The target is an RNA polymerase sigma factor from Bacteroidales, possibly a single domain of it.

Target sequence: MKVDGHLLIDLKNGDEKAFETLFWKYNEHVYHFIYSLLYEKSMAEDLTQNVFLKIWEKHETIDVEQNFDAYLFTIARNLVYKETENRLLSEKLTESLQRQLSDADSLTEERIDAESLREYINSLIEELPPSRREIFRLSRHEHLSYREIAERLSISEKTVETQVNRALRFLRDRLSSDGFLRVISLFL

Starting binder, a 66-residue minibinder: MSEEERRVSEFLEELASFMRRRLRIFERGLSEGSPILSEEEIEELKRIFWYRLGQDVADMILDLFL

The predicted pose of the binder on its target:
Amino acid sequence: MKVDGHLLIDLKNGDEKAFETLFWKYNEHVYHFIYSLLYEKSMAEDLTQNVFLKIWEKHETIDVEQNFDAYLFTIARNLVYKETENRLLSEKLTESLQRQLSDADSLTEERIDAESLREYINSLIEELPPSRREIFRLSRHEHLSYREIAERLSISEKTVETQVNRALRFLRDRLSSDGFLRVISLFL
Amino acid sequence: MSEEERRVSEFLEELASFMRRRLRIFERGLSEGSPILSEEEIEELKRIFWYRLGQDVADMILDLFL
Repeated sequence: MKVDGHLLIDLKNGDEKAFETLFWKYNEHVYHFIYSLLYEKSMAEDLTQNVFLKIWEKHETIDVEQNFDAYLFTIARNLVYKETENRLLSEKLTESLQRQLSDADSLTEERIDAESLREYINSLIEELPPSRREIFRLSRHEHLSYREIAERLSISEKTVETQVNRALRFLRDRLSSDGFLRVISLFL
Repeated sequence: MSEEERRVSEFLEELASFMRRRLRIFERGLSEGSPILSEEEIEELKRIFWYRLGQDVADMILDLFL
């Protein structure tokens, strides 16, 4: 995209019409960039507005000789990074994902079936600590309410809830960050 | 084929379509949004993309089996 130097000078001087012109010109491109990373409409809308809010707040510091596209998308990238960094996992997770991307490009096209997927999930359930596994199976396989589990095991409902949530978090982390994405991509 | 096997097979096809669509959207957004990104910046964005996709895929699978 190309921006007139006069428009940036006007923006630097606090011209509201210049700001509106830049917003209209760029807002959809900024939205698509953010949405492609987050895949969440509400958050992409919010962060897009925050990009333009930051441009307006710092309009006096704009370098009118710099590439405005680079400035704009640097702000957008930094807001996405900040939004995900508060919830991103360790360097170990990041390295695992990068490795999976490389390995997936070299693998075969055979499709995963229902039995293989079920066996994998069951193997992850077997990795749970024994008491957590028992609580999880009572909840998900025997369909007991948290109250019923609490009564059977003589523990609080809060303890049952905590153990089920920890089990789900463990399974979710394994399905999202270990070799599973690699296995799934083999069959896609 | 049992009904459960059919349901999971249909789910796997939906998952593949979801992942392909999500990847296509990412590639277009990356190419549209910032032709000036360094190689390091592109790798950072790929890490964010795969992190978000992995969370959604795990949720879809857990919803089916649990």

All structures here are modelled, so every effect on binding is a prediction rather than a measurement.

The first trial makes four swaps: F to N at position 18, E to R at 41, R to E at 47 and D to E at 56. The binder is predicted to grip the target more loosely than the starting design does. The variant has no reliable pose to inspect. Originally, binder E41 forms a salt bridge with target R77, so an arginine there may turn attraction into repulsion, though any of the swaps could contribute. The starting design remains the incumbent.

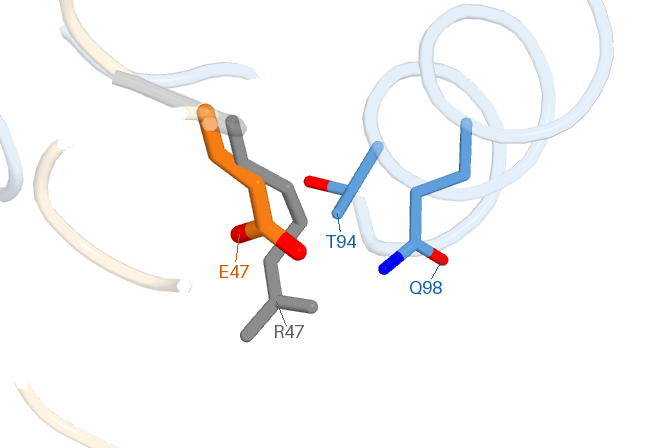
R to E at position 47, overlaid on the earlier pose near target T94 and Q98, with the old side chain gray, the new one orange and target residues blue. Each close-up shows one of several predicted models, with close polar atoms joined by dashes; the discussion ignores those that don't recur across predictions.

The next trial swaps G to N at position 29 and L to G at 37. Computed scoring places it above the incumbent. In the first helix, N29 rests against target S36, which the glycine only grazed, while loop position 37 gives up a faint contact with target F33. Elsewhere, binder R20 reaches target L107, P35 meets F73 and E44 pairs with R77, while L12, L15 and M19 each shed a contact. The binder may be reseating, and neither swap can be credited alone. Both carry forward.

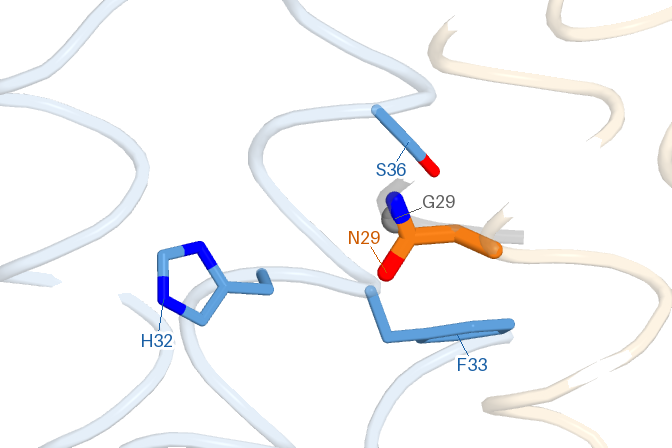
G to N at position 29, with target H32, F33 and S36.

Swapping R to Y at position 22 is predicted to hinder binding severely. Binder R22, in the first helix, lies against target Y39, and with tyrosine the complex cannot be placed with confidence. A rigid ring may not fit where the flexible arginine does. The incumbent stays.

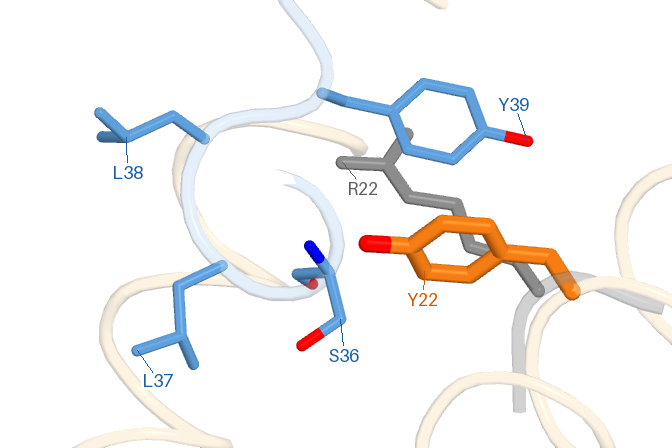
R to Y at position 22, with target S36, L37, L38 and Y39.

With I to M at position 36 and L to P at 53, the binder is expected to bind much more loosely. No dependable pose emerges. In the incumbent, I36 has no lasting target contact, whereas L53 sits against target F180 from the second helix. Proline is the likelier culprit, since it disrupts helices and would shrink that hydrophobic contact. Both swaps are dropped.

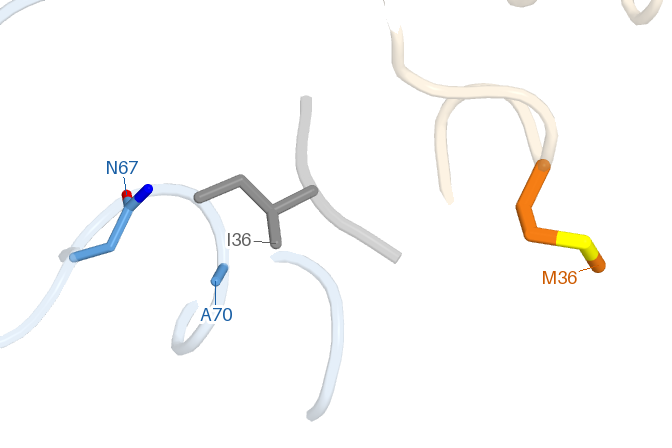
I to M at position 36, overlaid on the earlier pose near target N67 and A70.

The effect of G to H at position 33 with R to D at 47 is predicted to be weaker binding. Binder H33 only brushes target H29, F33 and F73. Binder R47 lies along target L88, E91 and T94 and hydrogen-bonds to the L89 backbone, but D47 keeps only the L88 contact. A short, acidic side chain probably suits this stretch poorly, especially beside E91. The incumbent stands.

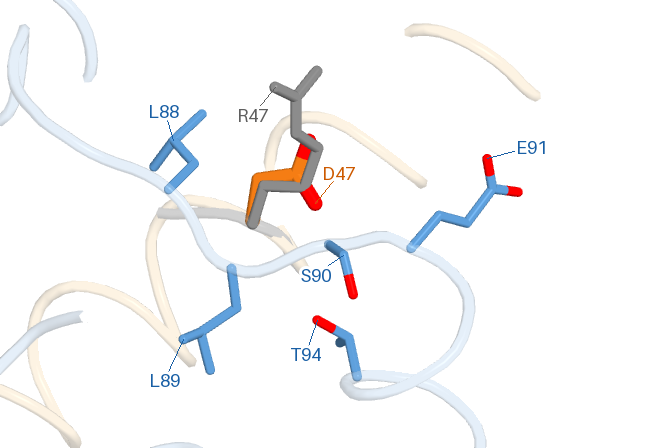
R to D at position 47, with target L88, L89, S90, E91 and T94.

A variant with E to R at position 41 and F to Y at 49 performs far worse than the incumbent in prediction. Its pose is unresolved. The salt bridge from binder E41 to target R77 again becomes impossible, and a hydroxyl is added to a ring that only skims target S36 and L37. Charge reversal is a plausible cause but is not isolated. Neither swap is kept.

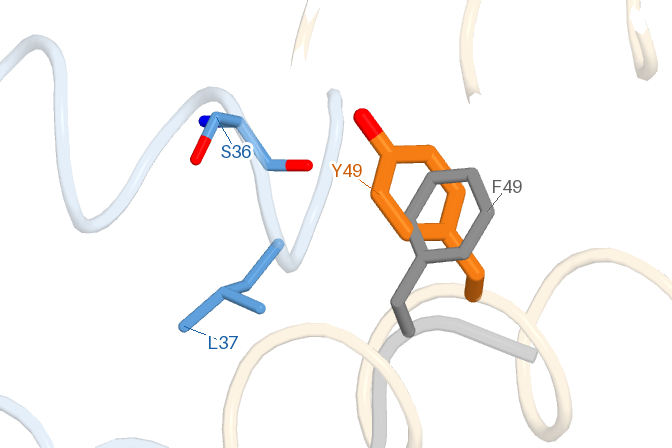
F to Y at position 49, overlaid on the earlier pose near target S36 and L37.

Once G to S at position 54 is made, the binder is predicted to grip more tightly than the incumbent does. The glycine, in the second helix, hardly reaches target S176 and F180. Serine nestles against both and hydrogen-bonds to the S176 backbone, apparently filling a small gap with a well-placed polar group. Farther off, binder R20 gains a salt bridge with target E109. This variant becomes the incumbent.

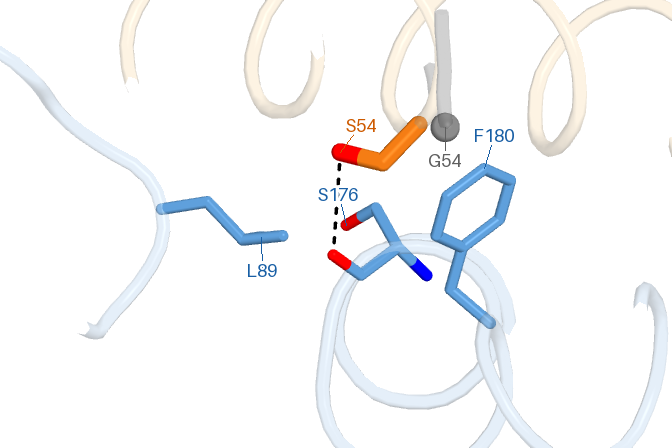
G to S at position 54, with target L89, S176 and F180.

Computed scoring puts L to Q at position 15 with E to D at 44 below the incumbent. Binder L15 leans on target F187, a contact the polar glutamine fails to hold, and binder M19 loses target I184. Position 44 merely trades a faint contact with target L88 for one with R77. Lost hydrophobic packing seems the better explanation, and the pair is discarded.

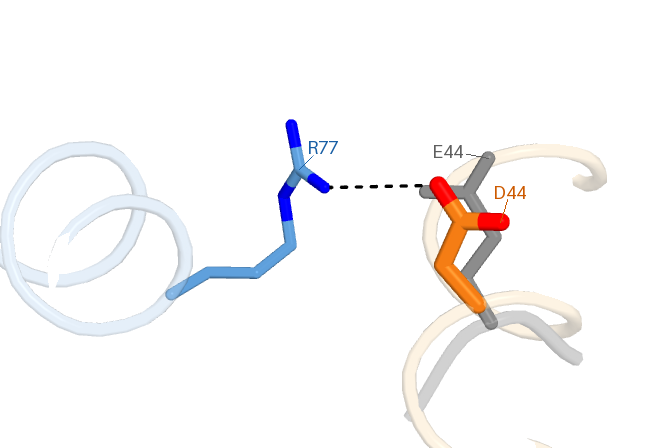
E to D at position 44, with target R77.

Swapping N back to G at position 29 is binding-neutral in the model. Binder N29 packs against target F33 and S36, while glycine only grazes S36. Those contacts appear to be worth little. The incumbent keeps N29.

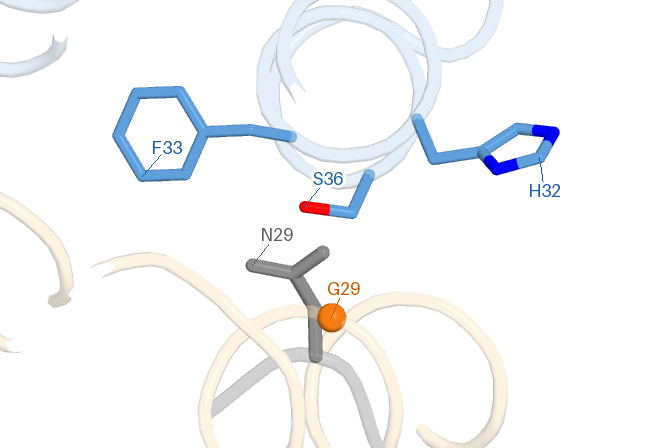
N to G at position 29, with target H32, F33 and S36.

With R to H at position 47 and D to L at 59, the binder is expected to bind far more loosely. No trustworthy pose is found. The swaps remove the side chains behind salt bridges from binder R47 to target E91 and from binder D59 to target R172. Histidine is shorter and mostly neutral, and leucine has no charge, so either could be responsible. Both are rejected.

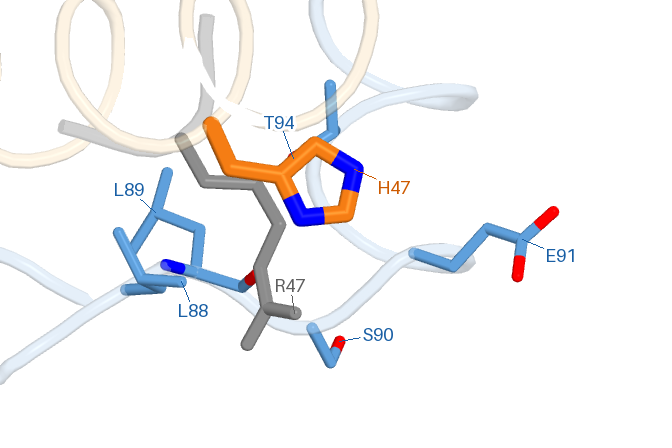
R to H at position 47, with target L88, L89, S90, E91 and T94.

The expected effect of G to F at position 37 is that binding gets neither stronger nor weaker. The new ring reaches from the loop to target F33 and F73, where glycine made no stable contact. However, binder S34 loses target F33 and E41 stops packing against R77, which may offset the gain. The incumbent is unchanged.

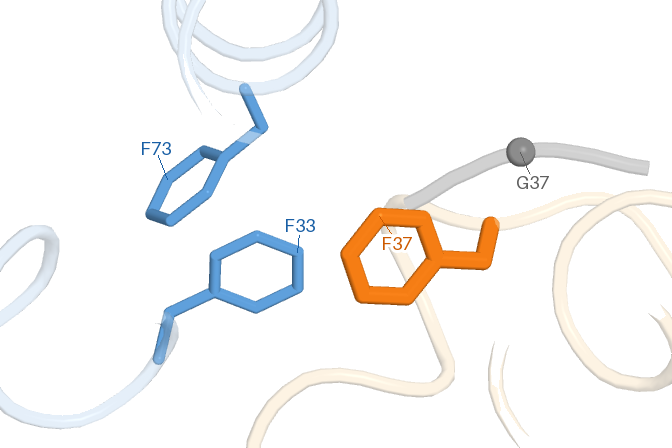
G to F at position 37, with target F33 and F73.

The variant with F to Y at position 65 performs on par with the incumbent in prediction. Near the end of the second helix, tyrosine keeps the contacts with target L117 and I121 but loses R118. The site seems to accept either ring, with no benefit from the hydroxyl. F65 stays.

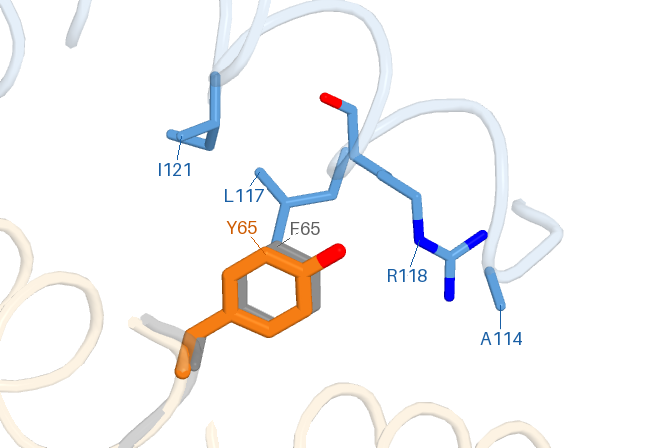
F to Y at position 65, with target A114, L117, R118 and I121.

After I to V at position 25 and L to E at 66, the binder is predicted to hold the target more loosely. The smaller valine keeps target Y35 and S36 but no longer reaches Y39. At the binder's end, E66 exchanges packing on target I121 and F136 for a salt bridge with R140. The new charge pair apparently does not repay the lost packing, and neither swap carries forward.

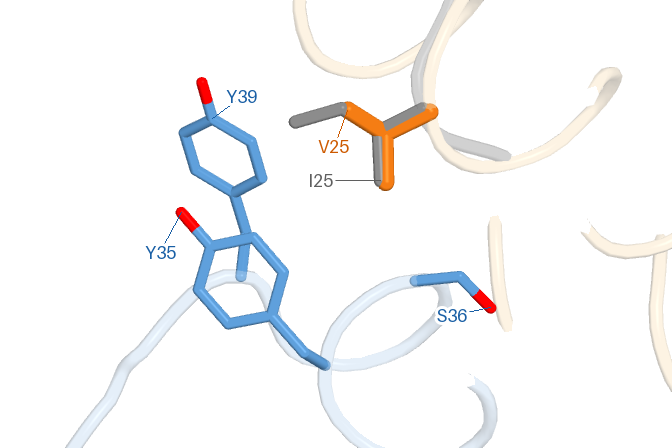
I to V at position 25, with target Y35, S36 and Y39.

Another trial combines N to G at position 29, G to N at 33, G to F at 37 and E to R at 44. Computed scoring places it above the incumbent. Binder N33 hydrogen-bonds to target H29 and packs against F33 and F73, and binder F37 covers those same rings and R77. Binder R44 stretches along target Y81 and L88 and hydrogen-bonds to N86, where glutamate only brushed L88. Binder G29 again just grazes target S36. Since the swaps at 29 and 37 are each predicted to be neutral alone, the gain probably comes from N33, R44 or the combination. All four carry forward.

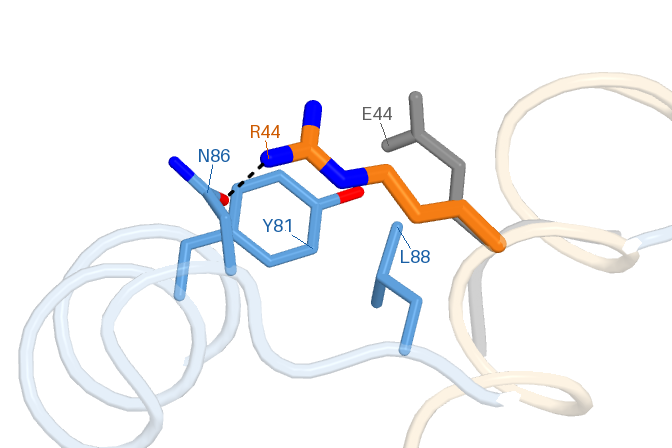
E to R at position 44, with target Y81, N86 and L88.

Swapping R to V at position 20 and I to L at 61 is predicted to be binding-neutral. Binder V20 keeps target L107 but loses A104, the hydrogen bond to the L107 backbone and the salt bridge with E109. Binder L61 keeps target V183 but loses I121 and L175, while L66 gains F136. The contacts do not explain why these losses cost so little. The incumbent is retained.

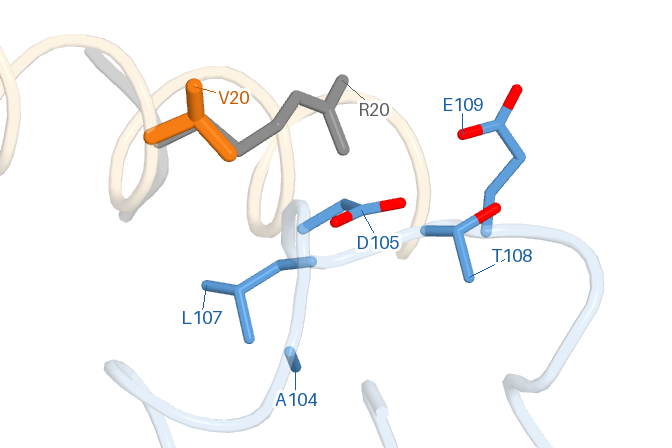
R to V at position 20, with target A104, D105, L107, T108 and E109.

The best design is therefore the one from the fourteenth trial, predicted to bind far better than the start and with a confidently modelled interface. It differs from the start by N33, F37, R44 and S54.

Final binder: MSEEERRVSEFLEELASFMRRRLRIFERGLSENSPIFSEEEIERLKRIFWYRLSQDVADMILDLFL

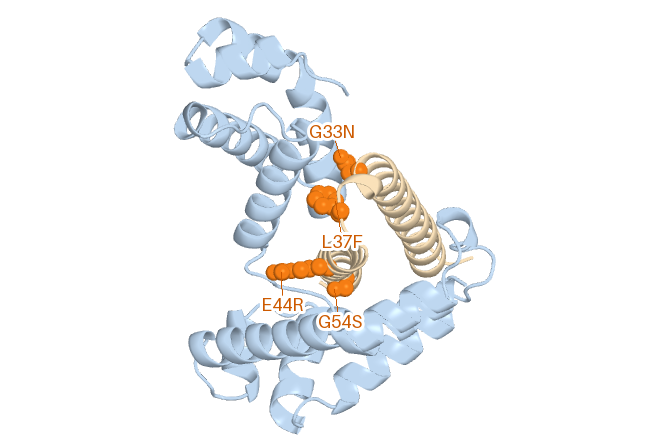
The final complex, with the target pale blue, the binder pale orange and side chains that differ from the start as orange spheres.

The predictions favor broad hydrophobic packing from both binder helices: L15 and M19 on target F187, I25 on Y35 and Y39, L53 on F180, and L62 on L171 and L175. Among these they favor a small hydrogen-bonding residue at 54, where serine against target S176 is the only gain traced to a single swap. As a group, they also favor asparagine at 33 and phenylalanine at 37 over target F33 and F73, with arginine at 44 along Y81 and L88.

The models prefer keeping binder R22 against target Y39, R47 beside L89 and E91, and acidic residues at 41 and 59 facing R77 and R172. Positions 20, 29, 61 and 65 tolerate the swaps tried. Tyrosine at 22 is clearly disfavored. On evidence from combined swaps only, the predictions also argue against arginine at 41, shorter side chains at 25 and 47, leucine at 59, proline at 53, and polar replacements for the leucines at 15 and 66.